Designing an antibody Fv against a Rhodococcus DUF3263 protein

A tyrosine in a loop, with a proline on one side and glycines on the other, is the landmark of this site on the DUF3263 domain-containing protein from Rhodococcus. The binder is an antibody Fv, with chains VH and VL. All structures and outcomes here are computed, not measured.

Target sequence: MPDIDHSMITFAKRWSPYGGGDEYILPEFGITPMLFYQRLHTTLERKFVEGLDLTTRLSLREFCARKLARNTVRVE

Starting design: VH: EVQLVESGGGLVQPGGSLRLSCAASGFTFSNHATHWVRQAPGKGLEWVAYINPSAGVIYYADSVKGRFTISADTSKNTAYLQMNSLRAEDTAVYYCARPSPYYGSPALAYWGQGTLVTVSS VL: DIQMTQSPSSLSASVGDRVTITCRASQSVDNEVAWYQQKPGKAPKLLIYSTDSLASGVPSRFSGSRSGTDFTLTISSLQPEDFATYYCQQPMVMPLTFGQGTKVEIK

Modelled complex:
């Protein structure tokens, strides 16, 4: 398999400045946004990721934590 | 066919207010995130504001923070830019713009035709 | 804030010429740079996203490339309809920033 962890990180880097790309997660990864952020948060806590600087790693981990804590509602 | 249409521009005196609208149609996806980008006569492009209603996120350029308010009515597929305390330097064509989900990129794939705001005595 | 420094500010070229426009980011923007074309009196049109991917309907004579924080838009054989102003843009960090623009004039 191509490196799914790098794909999830690339996606999160692209969309986190915009508050996330939650509506694109299911089409691209086949999982819910909640599961995406849970898995990404775990990866950023526990795995070495080649080419990922510490500042970006911590920023993305914090972003995942905020998404998980907010339990975001999609309808307004 | 995907369209964005701005309205609400016009001539206003300094200190005045205007409300711009960005009506969207033909989109087959539910993403209502919208940018405002302005261009002063003979000048380059300047990003102004962003709203993502789904994420509950709003950002402003420093030059407009506290004076402009971006909002959205997702049931009408419309975004708004309320512009208060207008200044001469706010004179510009105002575009609304959106990314396309088909590219998987935040690059601005869709633009309206623009609406002219002139702030002059 | 990330500054996008675009050069040249203007150029004149003949139909058939190869044209190169450069944009330098003040910080890393990964592979996320976009390029827009704007004709007089019209809205900008997306040409390239993610540094080197052509938007739908954009002719293959347009291409993008990257070397570090330097990004390049190339028109391989300039056509009369390519008379326009071109902008680079970083979409990675708020506030979003554009280059100052490059006006391309056809001789």
């Amino acid at each position: 398999m191509p490196d799914i962890d790098h794909s999830m990180i690339t996606f999160a880097k692209r969309w986190s400045p915009y508050g996330g790309g939650d509506e694109y997660i299911l089409p691209e990864f086949g999982i819910t946004p909640m599961l995406f952020y849970q898995r990404l948060h775990t990866t950023l806590e526990r795995k070495f990721v080649e080419g990922l600087d510490l500042t970006t790693r911590l920023s993305l981990r914090e972003f995942c934590a905020r998404k998980l804590a907010r339990n975001t509602v999609r309808v307004e | 066919e995907v369209q964005l249409v701005e309205s609400g521009g016009g001539l206003v005196q300094p200190g005045g207010s205007l409300r711009l609208s960005c009506a969207a149609s033909g989109f087959t996806f539910s993403n209502h995130a919208t940018h405002w980008v302005r261009q002063a006569p003979g000048k380059g492009l300047e990003w102004v504001a962003y709203i993502n209603p789904s994420a509950g996120v709003i950002y402003y350029a420093d030059s407009v923070k506290g004076r402009f308010t971006i909002s959205a009515d997702t049931s009408k597929n419309t975004a708004y830019l309320q512009m208060n305390s207008l200044r001469a330097e706010d004179t510009a064509v105002y575009y609304c713009a959106r990314p396309s989900p088909y590219y998987g990129s935040p690059a601005l794939a869709y633009w309206g035709q623009g609406t002219l705001v002139t702030v002059s005595s | 804030d990330i500054q996008m420094t675009q050069s040249p500010s203007s150029l004149s070229a003949s139909v058939g010429d190869r044209v190169t426009i450069t944009c330098r980011a003040s910080q890393s923007v990964d592979n996320e740079v976009a390029w827009y074309q704007q004709k007089p009196g019209k809205a900008p049109k997306l040409l390239i996203y993610s540094t080197d991917s052509l938007a739908s309907g954009v002719p293959s004579r347009f291409s993008g490339s990257r070397s570090g924080t330097d990004f390049t838009l190339t028109i391989s054989s300039l056509q009369p309809e390519d008379f326009a102003t071109y902008y680079c843009q970083q979409p990675m960090v708020m506030p979003l920033t554009f280059g100052q623009g490059t006006k391309v004039e056809i001789k």

Numbering is sequential along each chain. Binder residues carry a VH or VL prefix, and unprefixed residues belong to the target. That tyrosine is Y18, in the loop from P17 to G20, while nearby helices present K13, R14, W15, Y24, E28 and R70. Each round mutates the parent, meaning the best design so far.

1. In what direction, if any, would VH N31H move predicted binding? Neither way, so the parent stays. In CDR-H1, asparagine hydrogen-bonds to E23 and Y24 and rests against E23. Histidine gives up the bonds but lies against both residues, so ring contact may make up for the lost polar grip.

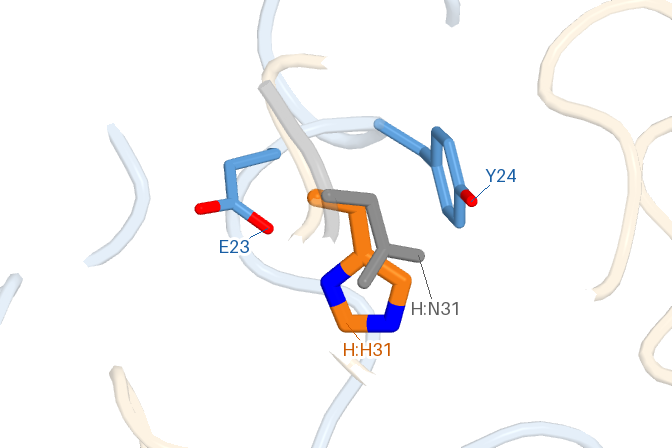
VH N31H beside E23 and Y24, with the old side chain gray, the new one orange and target residues blue. Here and below, any dashes link polar atoms that lie close in one sampled model; only those that persist from model to model count as bonds in the text.

2. Is the VL L96F variant predicted to be the better binder? No, it is predicted worse, and is dropped. This CDR-L3 leucine sits against Y18, and with phenylalanine the complex cannot be placed reliably. Both side chains are hydrophobic, so the larger, stiffer ring may simply crowd the tyrosine.

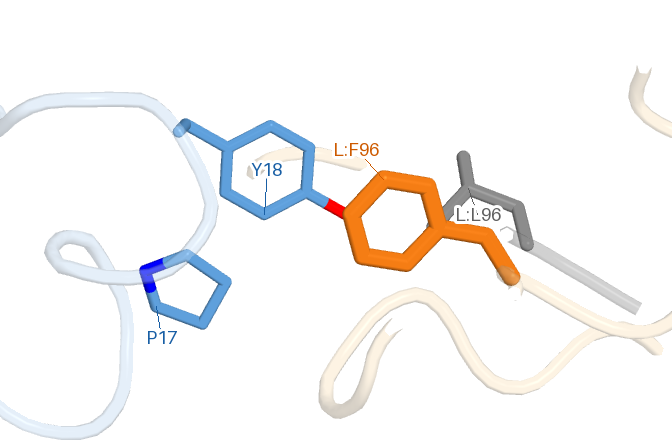
VL L96F with P17 and Y18.

3. Might VH P53H + VH G56H + VH P101I + VH P106Q make this a weaker binder? Yes, far weaker by prediction, and the parent stands. The CDR-H2 positions have no consistent target contact, but in CDR-H3, VH P101 meets Y24 and VH P106 nestles against R14, W15 and Y18. The variant has no trustworthy pose. Losing those proline surfaces is a plausible cause, though the mutations cannot be judged separately.

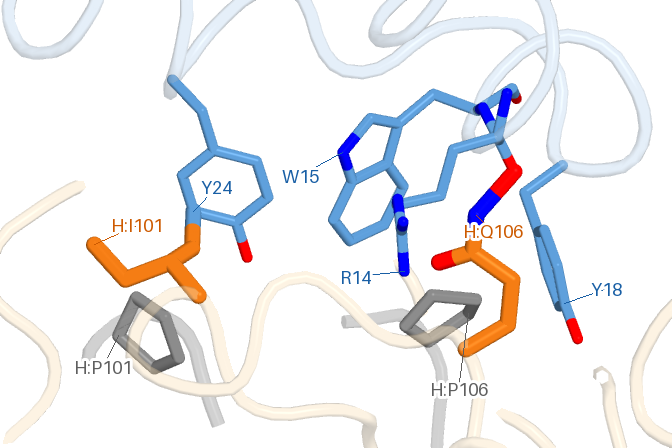
VH P106Q and VH P101I with R14, W15, Y18 and Y24.

4. What does VH S54N + VH V57T + VH G104F + VL P91Y do to predicted affinity? It lowers it, and the set is discarded. In the parent, VH S54 makes no lasting contact, VH V57 covers G19, and the backbones of VH G104 and VL P91 hydrogen-bond to R14 and Y18 respectively. No dependable pose emerges afterward. The new aromatic rings may be hard to fit, or threonine's hydroxyl may spoil the contact with G19.

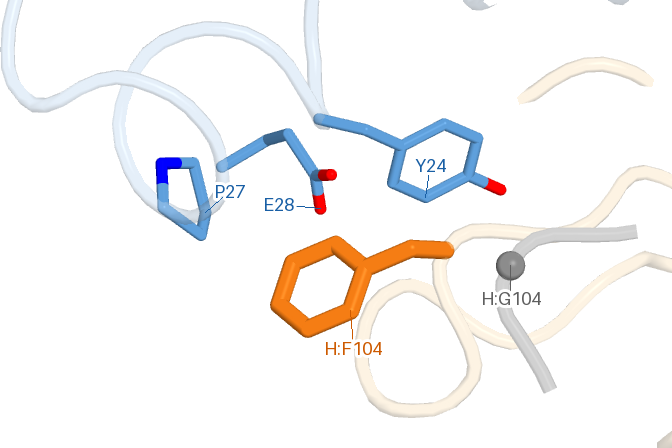
VH G104F with Y24, P27 and E28.

5. Which way would VH P106R move binding in the model? Sharply downward, so proline stays. Its contacts with R14, W15 and Y18 give way to an uncertain pose, and here a single mutation is responsible. Proline's compact ring probably fits among those side chains and braces CDR-H3, whereas arginine is long, flexible and charged like R14.

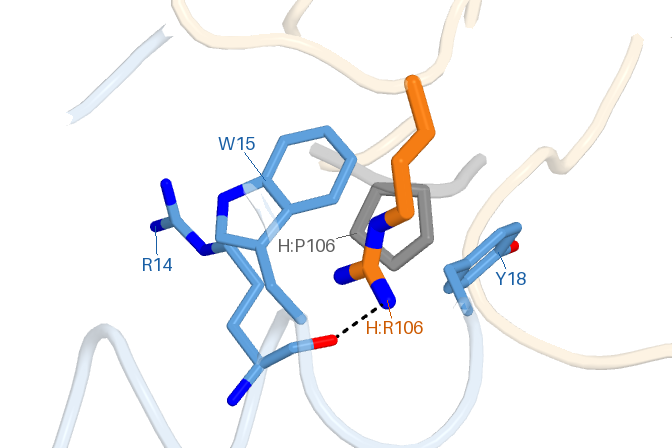
VH P106R with R14, W15 and Y18.

6. Is the VL V93A variant expected to bind better? Yes, and it becomes the parent. Neither valine nor alanine holds a steady target contact from this CDR-L3 position. Elsewhere, VL E32 settles against R14, its salt-bridge partner, while the VH G104 backbone loses its bond to R14. These shifts do not clearly explain the gain.

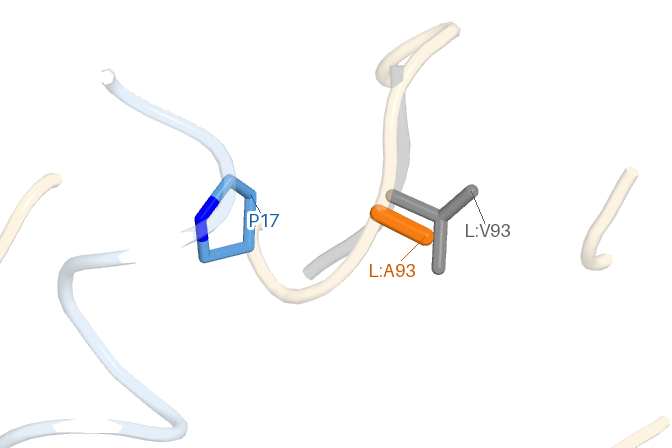
VL V93A with P17.

7. Would VH P101E + VH P106I weaken binding? Yes, the prediction is much weaker, and neither is kept. VH P101 now only grazes Y24, while VH P106 still lies against R14, W15 and Y18. The variant cannot be positioned with confidence. Isoleucine's failure to preserve the interface hints that hydrophobicity cannot replace proline's shape, although the added glutamate could also contribute.

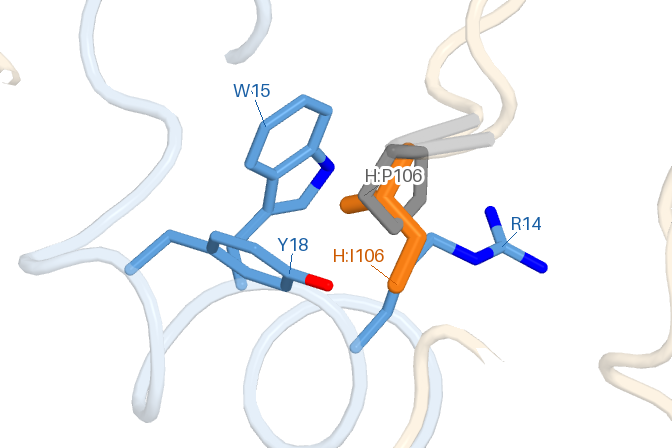
VH P106I with R14, W15 and Y18.

8. Can you tell me what VH G104K + VL P91T does to computed affinity? It raises it, and both pass into the new parent. VH G104 only brushes R14 and W15, whereas with lysine the backbone bond to R14 returns. A positive side chain may also suit the nearby acidic E28. Threonine retains the backbone bond to Y18, so that bond does not require proline. The credit belongs to the pair.

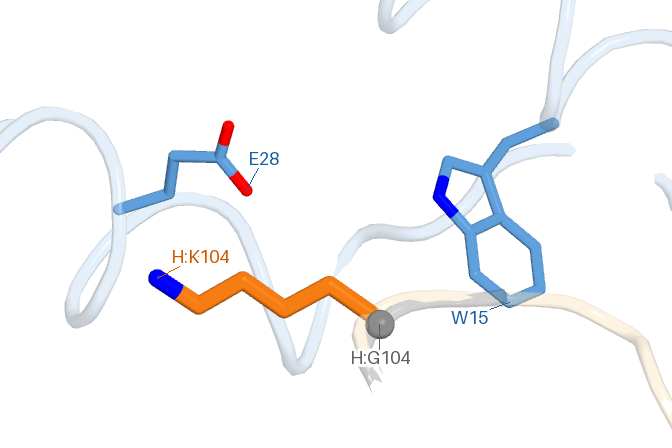
VH G104K with W15 and E28.

9. Where would VL E32Q + VL L96V take predicted binding? It stays about level, and the parent is retained. Glutamine in CDR-L1 loses the salt bridge to R14 but remains against it. Valine still meets Y18, and VL M94 gains contact with P17. A smaller aliphatic residue thus seems acceptable beside Y18, and this salt bridge looks dispensable, unless its loss is being offset.

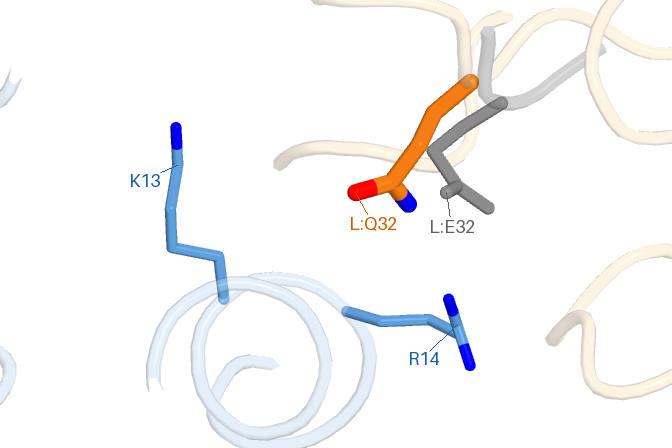
VL E32Q with K13 and R14.

10. Does VH F29S give the better binder in the prediction? No, a comparable one, which is not carried forward. The CDR-H1 phenylalanine leans on E23, and serine hardly reaches it. An aromatic ring against an acidic side chain apparently adds little here.

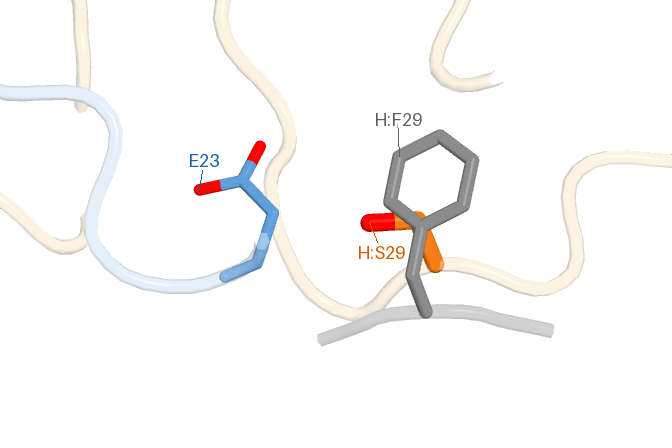
VH F29S with E23.

11. Could you say whether VH G56F + VH P99L + VL D30M + VL L96W weakens the binder? It does, greatly so in the model, and the parent holds. VH G56 skims R70, CDR-H3's VH P99 skims Y24, VL D30 forms a salt bridge with K13, and VL L96 adjoins Y18. The variant finds no convincing pose. Tryptophan may crowd Y18, echoing round 2, and methionine cannot pair with K13's charge, but neither effect is isolated.

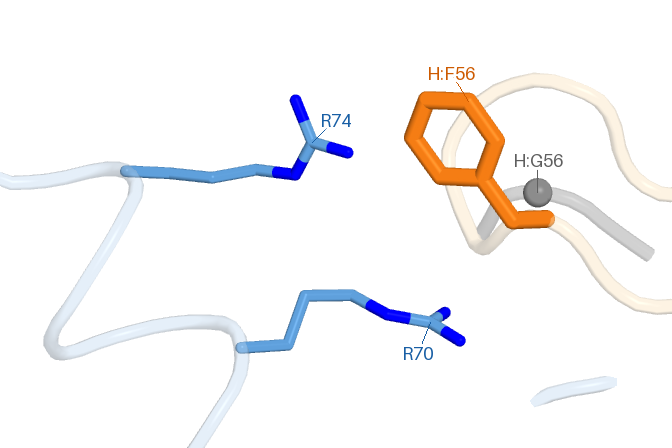
VH G56F with R70 and R74.

12. What happens to expected affinity with VH P99V + VH P106N? It falls steeply, and both are rejected. The parent's light touch on Y24 from VH P99, and the fit of VH P106 against R14, W15 and Y18, give way to an unsettled complex. Round 5 makes VH P106 the likelier cause, leaving valine's own effect unknown.

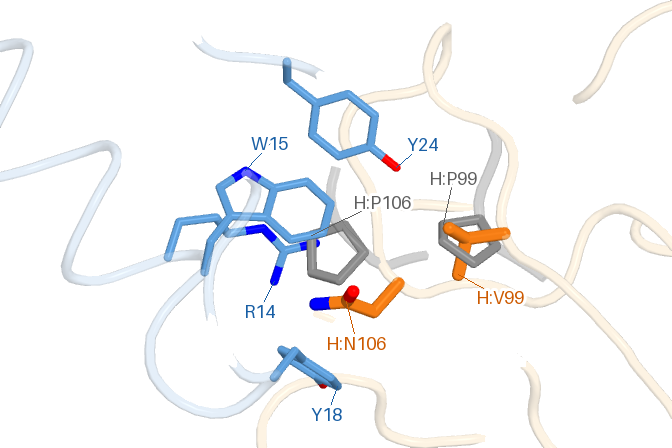
VH P106N and VH P99V with R14, W15, Y18 and Y24.

13. In what direction would VH T34S + VH P99I + VL N31D + VL M92G shift modelled binding? Upward, making this the parent. Where proline scarcely reaches Y24, isoleucine rests against both W15 and Y24. VL N31 has no regular partner, but aspartate forms a salt bridge with R14. VH position 34 still lacks a steady contact, VL position 92 still just brushes P17 and Y18, and VH N31 loses its packing against E23. The added hydrophobic contact and charge pair plausibly explain the gain, though neither is tested alone.

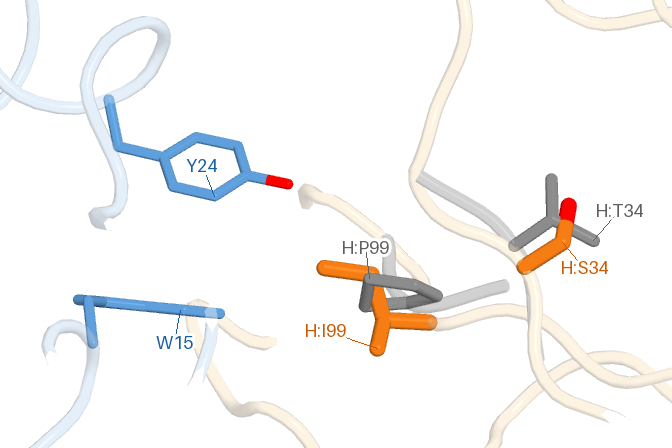
VH P99I and VH T34S with W15 and Y24.

14. Is the VH Y50K variant predicted to bind better? No, far worse, so tyrosine remains. This CDR-H2 residue lies against Y18 and hydrogen-bonds to its backbone, and with lysine no reliable pose is found. A flexible, charged chain probably cannot replace a flat ring that also holds a hydroxyl in place.

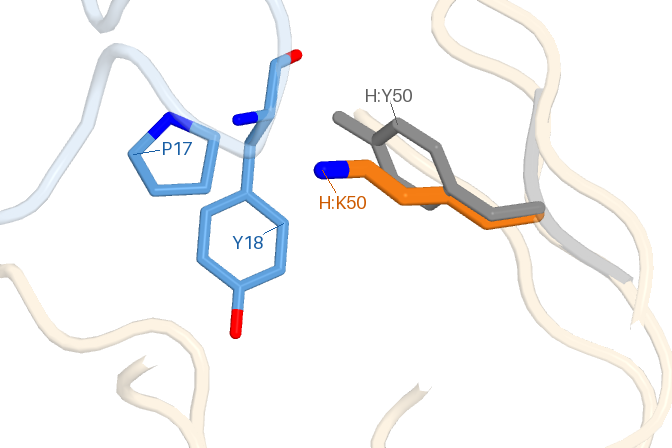
VH Y50K, laid onto the parent's pose, with P17 and Y18.

15. I wonder, does VH S54N + VL V33L make a weaker binder? Not weaker, just about equivalent by prediction, so the parent is unchanged. VH S54 now bonds to R70 through its backbone, which asparagine does equally well. VL position 33 has no stable target contact either way. This also makes VH S54N a less likely culprit in round 4.

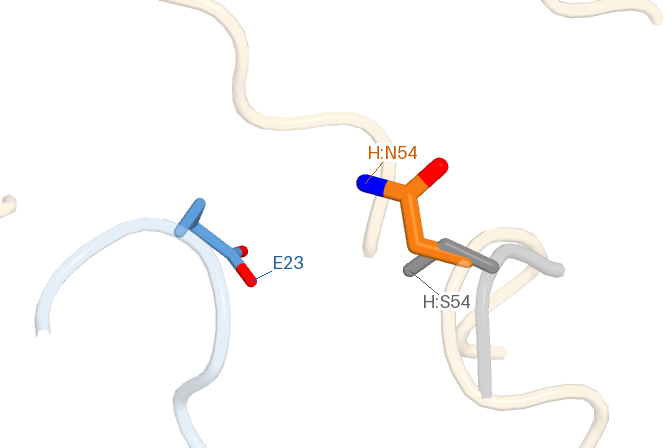
VH S54N with E23.

16. What does VH H35Y + VH P53T + VH G56D + VL L96K do to predicted affinity? It lowers it greatly, and none is adopted. In the parent, VH H35 lightly touches Y18, VH G56 lightly touches R70, VH P53 has no steady contact, and VL L96 sits against Y18. The variant's pose is unresolved. Extra bulk and charge around Y18 are plausible causes, but the CDR-H2 mutations may matter too.

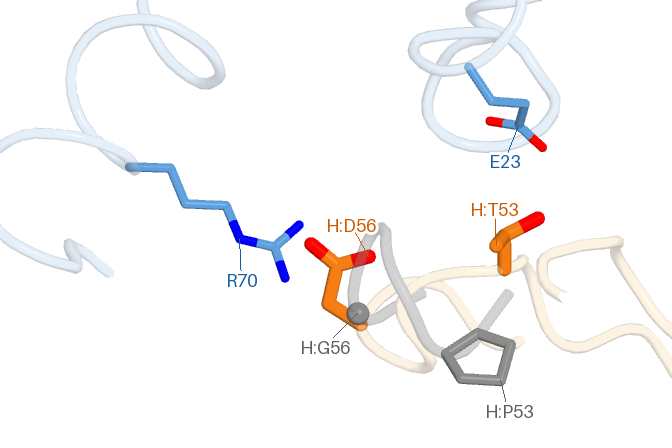
VH P53T and VH G56D, laid onto the parent's pose, with E23 and R70.

The best design comes from round 13 and carries VH T34S + VH P99I + VH G104K + VL N31D + VL P91T + VL M92G + VL V93A. It is predicted to bind far better than the start, with moderate confidence in its interface, where VH K104 now forms a salt bridge with E28.

Final design: VH: EVQLVESGGGLVQPGGSLRLSCAASGFTFSNHASHWVRQAPGKGLEWVAYINPSAGVIYYADSVKGRFTISADTSKNTAYLQMNSLRAEDTAVYYCARISPYYKSPALAYWGQGTLVTVSS VL: DIQMTQSPSSLSASVGDRVTITCRASQSVDDEVAWYQQKPGKAPKLLIYSTDSLASGVPSRFSGSRSGTDFTLTISSLQPEDFATYYCQQTGAMPLTFGQGTKVEIK

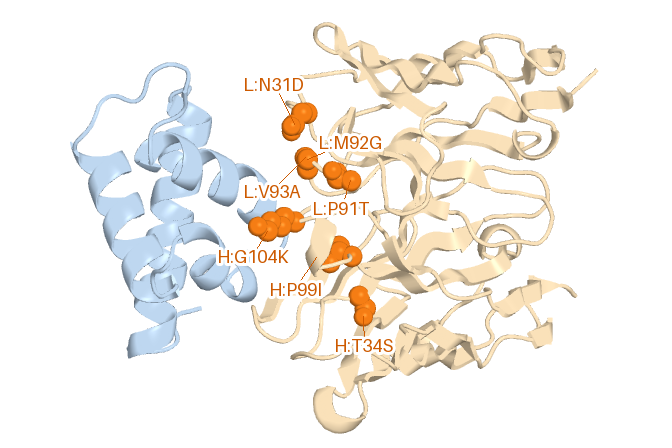
The whole final complex, with the target pale blue, the binder pale orange and side chains that differ from the start as orange spheres.

So what does this target want from a binder? The predictions favor a close fit around Y18: tyrosine at VH 50, proline at VH 106, methionine at VL 94 and a modest aliphatic side chain at VL 96, with hydrogen bonds from VH N52 and the VL T91 backbone. VH A55 and VH V57 cover G19, while the CDR-H2 backbone engages R70. Alanine is preferred to valine at VL 93.

With less certainty, since the evidence comes from combined mutations, they favor isoleucine at VH 99 against W15 and Y24, alongside VH P101, and complementary charges: acids at VL 30 and VL 31 facing K13 and R14, and lysine at VH 104 facing E28. VL E32 also pairs with R14 but appears more forgiving. The predictions argue against replacing VH P106, trading VH Y50 for lysine, or putting a bulky ring, and perhaps a charge, at VL 96.